# A nanobody against a TonB C-terminal domain-containing protein

The target is a TonB C-terminal domain-containing protein from Chondromyces crocatus.

Target sequence: MTGDVPKIDQKLAKLTDKIATCIADHGGLSAKSATLKLQFLVRTTGRAESVEIASKKSISDEAAQCVRTLLKGRSVGTPSDDPTGVTLTITLKPR

Starting nanobody, numbered sequentially rather than by an antibody scheme: DVQLVESGGGLVQPGGSLRLSCAASESSLNNYIMAWYRQGPGEQRELVAVITSSGTAAYADSVKGRFTISRDNAKNMVYLLMSNLRPEDTAVYYCNRLWEGPWGQGTQVTVSS

All structures and binding effects described here are computed predictions, not laboratory measurements.

## The CDR loops and the target's strands

Q: Is A57P worth making in the binder?

A: Not for binding, as no change is expected. Neither alanine nor proline at this CDR2 position keeps a lasting contact with the target. The starting nanobody remains the parent sequence, the one on which the next candidate is built.

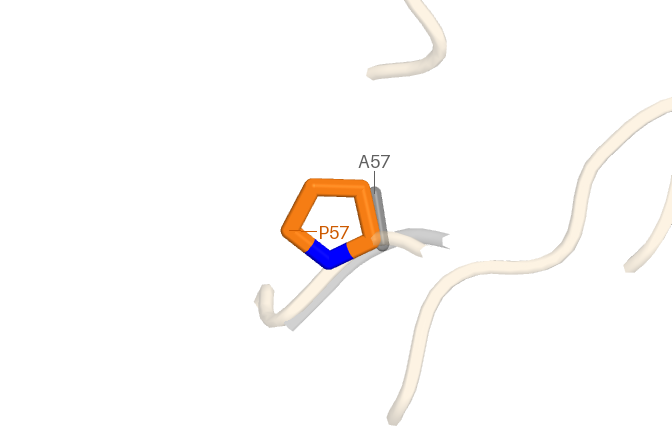
A57P, with the old side chain gray and the new one orange; target residues, blue in close-ups, are too distant to appear here. Each close-up shows one of several predicted models, with close polar atoms joined by dashes; only those that persist from model to model count as bonds in the text.

Q: Will the target be bound less tightly after N31T, I33V and W99F?

A: Yes, far less tightly, according to the prediction. In the parent sequence, N31 in CDR1 touches target A54, I33 lies against target Q39 and F40, and W99 in CDR3 meets target T2. The candidate cannot be placed reliably on the target, so its contacts offer no explanation. It is dropped.

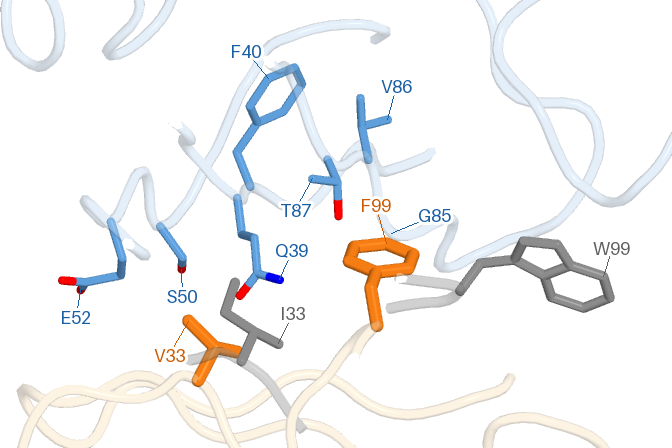
I33V and W99F, with target residues including Q39, F40 and T87.

Q: Do I33F and W99G together improve or worsen binding?

A: They are predicted to improve it. F33 keeps the backbone hydrogen bond to target Q39 and the packing against Q39 and F40, and also reaches target L41, S50 and E52. G99 gives up the contact with target T2, and binder S53 loses a hydrogen bond to target E52. The broad aromatic ring plausibly outweighs these losses, though neither substitution is tested alone. Both enter the parent sequence.

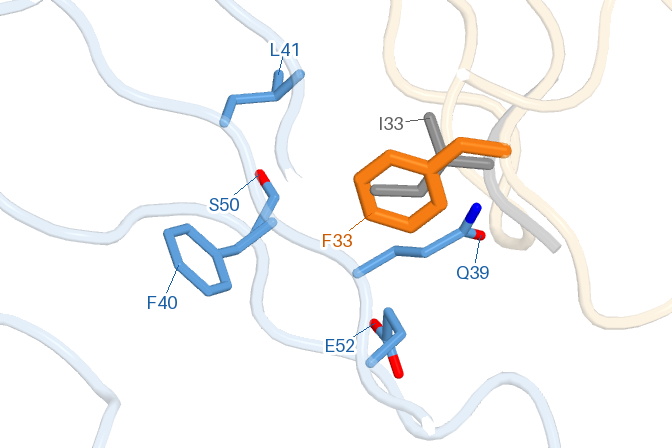
I33F among target Q39, F40, L41, S50 and E52.

Q: Would you expect Y32F, S54T and L98E to loosen the binder's hold?

A: Yes, the modelled hold loosens. Binder position 32 still rests on target A54, and position 54 still grazes target E52. The larger change is in CDR3, where L98 fits against target Q39 and G85 and makes a backbone hydrogen bond to target T87. E98 has only a backbone bond to Q39, suggesting that a charged side chain suits this patch poorly. Binder F33 also loses target S50. None of the three is kept.

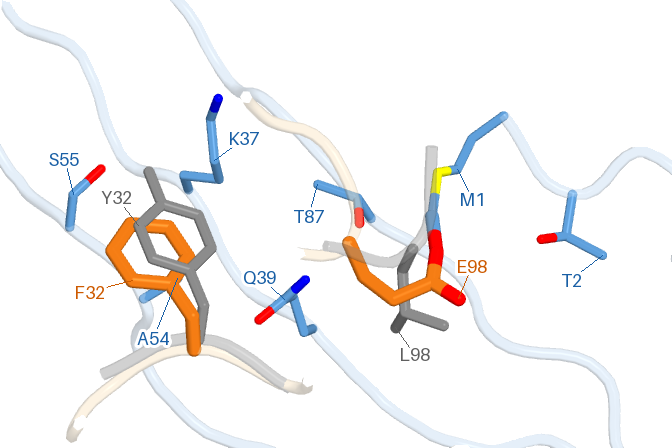
L98E and Y32F, with target residues including K37, Q39, A54 and T87.

## Around target P83 and K37

Q: Could T52S and A58W weaken the interaction?

A: Yes, they are predicted to weaken it. In CDR2, A58 touches only target P83, whereas W58 also reaches target L41 and R43. S52 loses threonine's faint contact with target L41 and S50. Tryptophan may be too bulky, or the threonine may matter more than it appears to; the contacts do not settle this. The parent sequence stands.

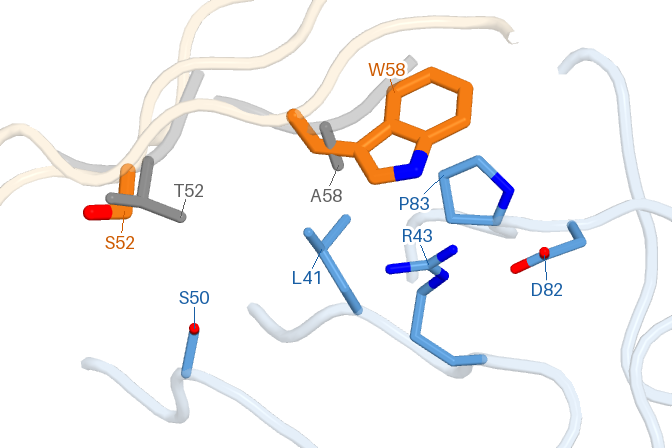
A58W and T52S beside target L41, R43, S50, D82 and P83.

Q: Are L29I, Y32Q and A57P worth making together?

A: Probably, yes. A gain in binding is predicted. Binder position 32 trades packing against target A54 for a hydrogen bond to target K37, whose amino group is a natural partner for glutamine's amide oxygen. Binder E100 gains a hydrogen bond to target T87, while F33 loses target S50. Binder positions 29 and 57 have no stable contact before or after, so Y32Q is the likeliest contributor, though it is not isolated. All three are carried forward.

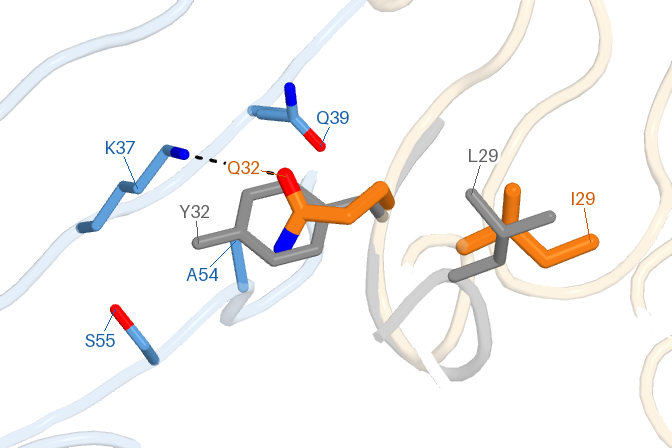
Y32Q and L29I, with target K37, Q39, A54 and S55.

Q: Will the target be bound less tightly after E100L?

A: Yes, less tightly in the model. E100 in CDR3 forms a salt bridge with target K37 and a hydrogen bond with target T87. Leucine still leans on T87, but its side chain can form neither bond, and binder N31 loses target A54. In this parent sequence, nothing seems to repay the lost polar contacts, so E100 stays.

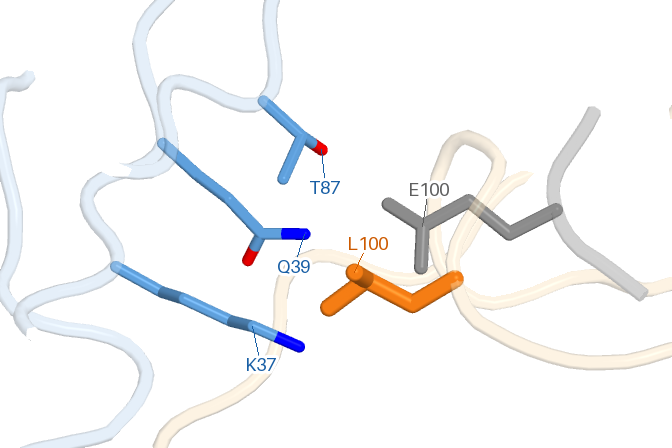
E100L beside target K37, Q39 and T87.

Q: Does A58L improve or worsen binding?

A: It improves predicted binding. Where alanine reaches only target P83, leucine spans target L41, R43, P83 and T84. Nearby, binder framework residue L47 shifts from P83 to T84, and binder Y37 loses target T2. A medium-sized hydrophobic side chain probably fills space that alanine leaves empty between the target's strand and loop. A58L joins the parent sequence.

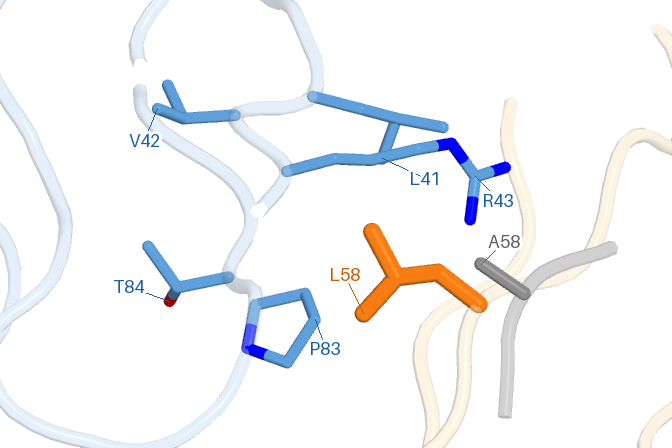
A58L with target L41, V42, R43, P83 and T84.

Q: Would you expect L58G and Y59M to loosen the binder's hold?

A: Yes, the predicted hold loosens greatly. Glycine has no side chain and only brushes target P83, while M59, like the tyrosine before it, stays at the fringe of that loop. Binder N31, Q32 and L47 lose their contacts with target A54, K37 and T84, although L98 gains a backbone hydrogen bond to target T87. Emptying the space that L58 fills is the likely main cost. Neither substitution is kept.

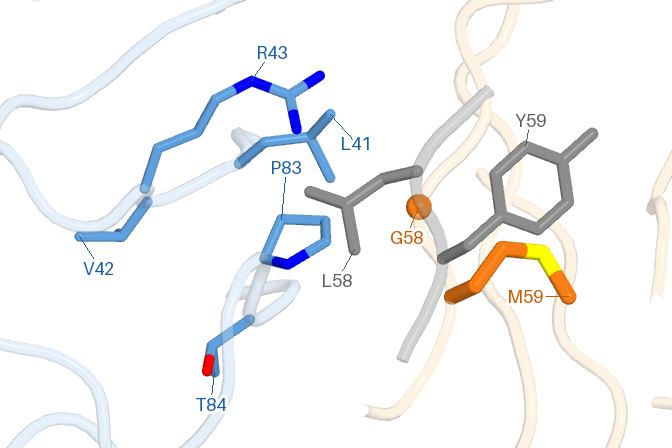
L58G and Y59M with target L41, V42, R43, P83 and T84.

## Target Q39 and the patches on either side

Q: Could N31R, L98D and E100Q weaken the interaction?

A: Yes, a large weakening is predicted. In the parent sequence, N31 touches target A54, L98 lies over target G85 and V86, and E100 pairs with target K37. The candidate puts a charge in place of the leucine and removes the one that pairs with K37. Either might hurt, but no dependable bound arrangement emerges to show which. The candidate is discarded.

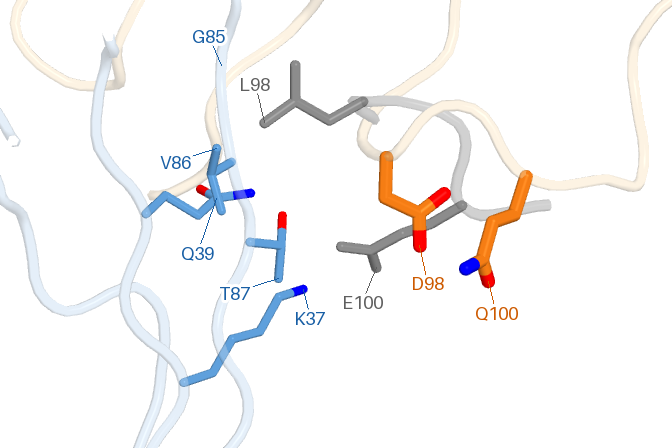
L98D and E100Q, laid onto the parent sequence's pose, with target K37, Q39, G85, V86 and T87.

Q: Are F33W and S53F worth making?

A: Probably not; binding is predicted to fall steeply. Binder F33 sits among target Q39, F40, L41 and E52, and binder S53 just reaches E52. Enlarging both might crowd this area, but the candidate's placement is too uncertain to confirm that. The parent sequence is unchanged.

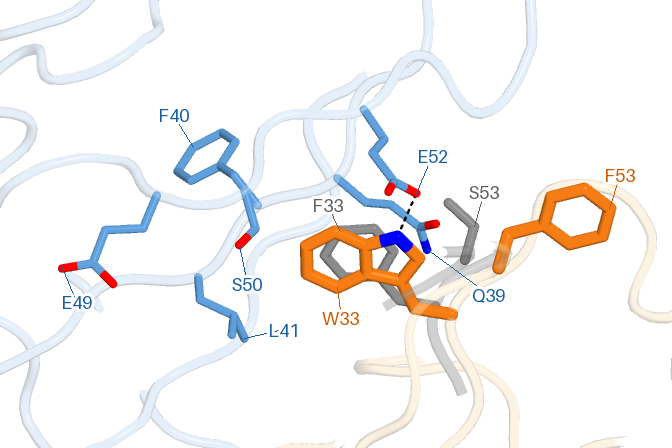
F33W and S53F, with target residues including Q39, F40, L41 and E52.

Q: With L58 now in the binder, will the target be bound less tightly after E100L?

A: Yes, the prediction is for far looser binding. The substitution again removes the side chain that bonds to target K37 and T87. This time no trustworthy complex is obtained, so the contacts cannot explain the larger penalty. The substitution is not adopted here.

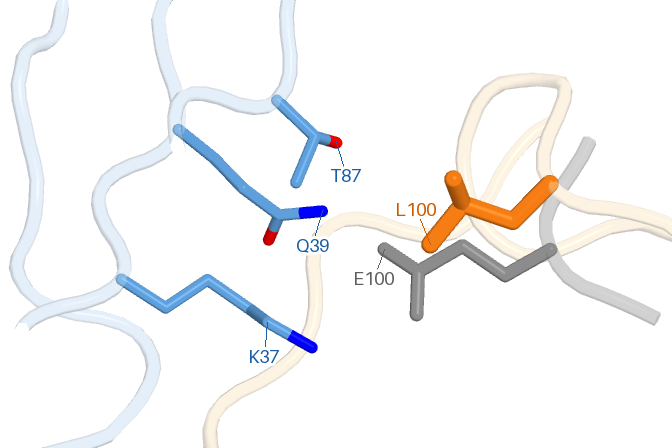
E100L in the L58 background, with target K37, Q39 and T87.

Q: Do N31I and F33E improve or worsen binding?

A: They are expected to worsen it greatly. Binder N31 touches only target A54, whereas F33 covers target Q39, F40, L41 and E52. Glutamate would remove the ring and bring a negative charge near target E52. This remains an inference, since the candidate has no reliable docked position. Both substitutions are dropped.

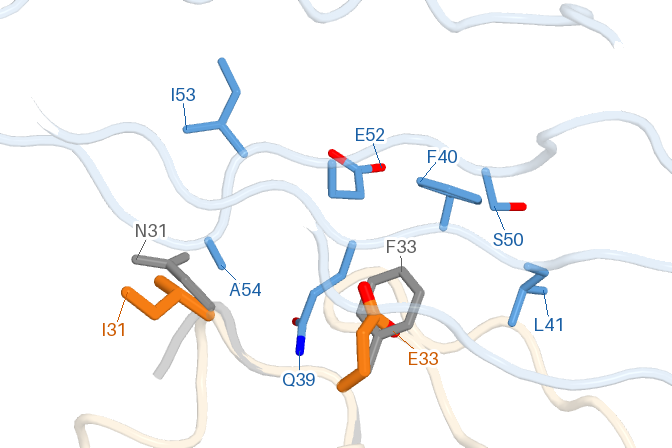
F33E and N31I, laid onto the parent sequence's pose, with target residues including Q39, L41, E52 and A54.

Q: Would you expect F33I and L58H to loosen the binder's hold?

A: Yes, by a wide margin in the model. I33 retains target Q39 and E52 but misses F40 and L41, and H58 keeps only target L41 from leucine's patch. Binder N31, Q32 and T52 also lose contacts. Binder S53 gains hydrogen bonds to target E52 and binder L47 meets target P83, but these apparently cannot offset thinner packing at both substituted sites. The parent sequence stands.

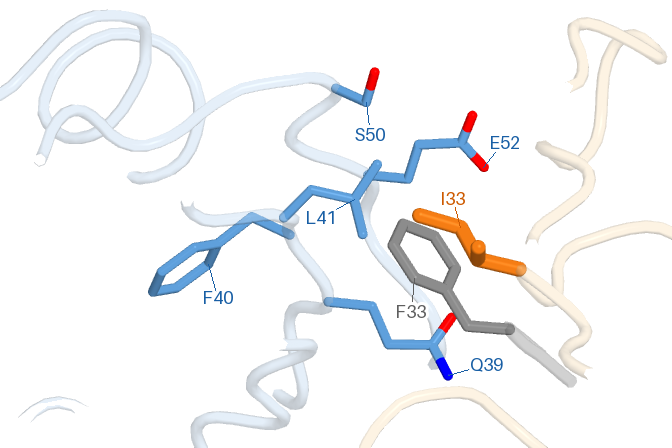
F33I among target Q39, F40, L41, S50 and E52.

Q: Could F33Y and L58R weaken the interaction?

A: Yes, it is predicted to become much weaker. Tyrosine adds a hydroxyl to the ring that lies against target F40 and L41, and arginine puts a positive charge where leucine meets target R43. Crowding and repulsion are both plausible, but the modelled complex is too uncertain to distinguish them. Neither substitution is retained.

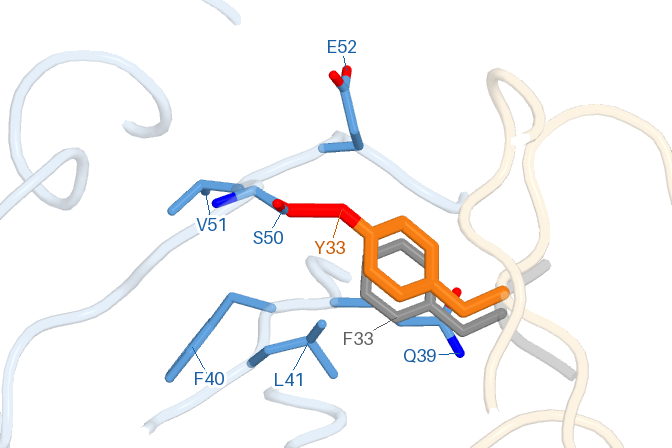
F33Y, with target residues including Q39, F40, L41 and E52.

## CDR3 and its neighbouring loops

Q: Are Q32Y and E100L worth making together?

A: Probably, yes. Tighter binding is predicted. Both polar links to target K37 disappear: Y32 returns to target A54, and L100 lies against target K37 and T87. Binder R97 and L98 gain backbone hydrogen bonds to target Q39 and T87, and R97's positive charge is no longer close to K37. Binder D61 also meets target D82, while N31 loses A54.

E100L alone lowers predicted binding alongside Q32, so its effect appears to depend on position 32. Perhaps Q32 and E100 work as a polar pair around target K37, while Y32 and L100 allow an alternative fit based on packing and backbone bonds. Both substitutions enter the parent sequence.

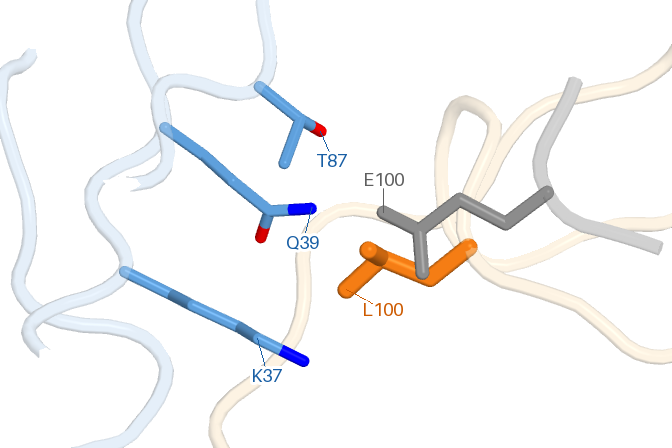
E100L in the candidate carrying Q32Y, with target K37, Q39 and T87.

Q: Will the target be bound less tightly after F33I and G101S?

A: Yes, much less tightly, by prediction. Isoleucine again fails to reach target F40 and L41. Binder T52 loses target L41, L47 and L58 lose target T84, and binder K64 approaches the like charge of target R43. New contacts from binder Y32 to target Q39 and from S53 to target E52 do not compensate. Position 101 in CDR3 has no lasting contact either way, so losing the ring is the likelier cause. The candidate is set aside.

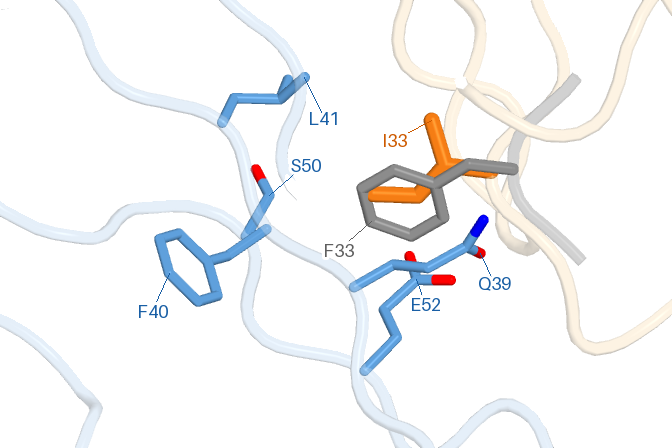
F33I in the candidate carrying G101S, with target Q39, F40, L41, S50 and E52.

Q: Do S53D, P57Q and R97I improve or worsen binding?

A: They sharply worsen predicted binding. Binder S53 and P57 only skim target E52 and R43, while R97 bonds to target Q39 through the backbone. Aspartate might repel E52, or isoleucine might reshape CDR3, but without a credible bound structure the cause stays open. None is kept.

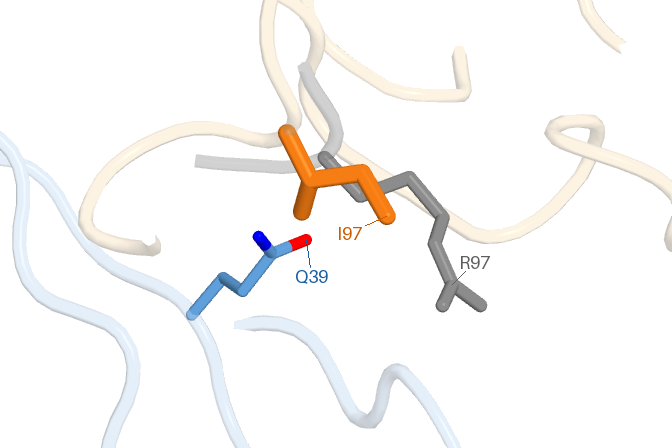
R97I beside target Q39.

## The interface as a whole

The best design carries L29I, I33F, A57P, A58L, W99G and E100L. It is predicted to bind far better than the starting nanobody, and its interface is modelled with confidence.

Final sequence: DVQLVESGGGLVQPGGSLRLSCAASESSINNYFMAWYRQGPGEQRELVAVITSSGTPLYADSVKGRFTISRDNAKNMVYLLMSNLRPEDTAVYYCNRLGLGPWGQGTQVTVSS

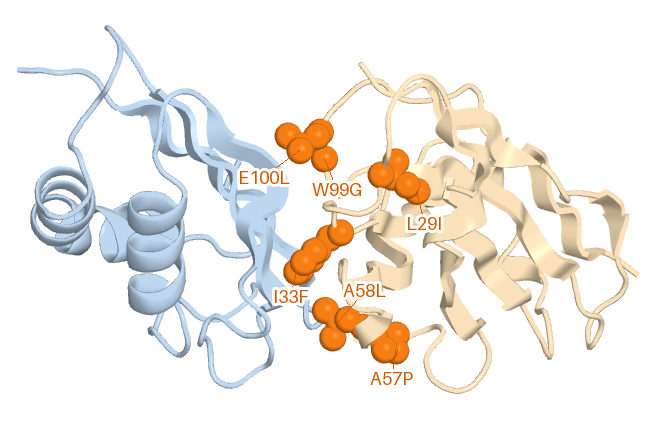
The final complex, with the target pale blue, the binder pale orange and the side chains that differ from the start as orange spheres.

The predictions favor two hydrophobic anchors that share target L41. One is phenylalanine at binder position 33, which also covers target Q39, F40 and E52. The other is leucine at position 58, which extends to target R43, P83 and T84. Binder V50 and T52 add packing against target L41, and L47 against target T84.

In CDR3, they favor keeping R97 and L98, with their backbone hydrogen bonds to target Q39 and T87 and the leucine lying over target G85 and V86. Binder positions 32 and 100 are best chosen together: Q32 with E100 offers a polar fit around target K37, but Y32 with L100 is predicted to do better.

The clearest thing to avoid is L100 alongside Q32. The predictions also disfavor candidates with a smaller, larger or more polar residue than phenylalanine at 33, with glycine, histidine, arginine or tryptophan at 58, or with an acidic residue at 98, although each of those substitutions is tested only in combination with others.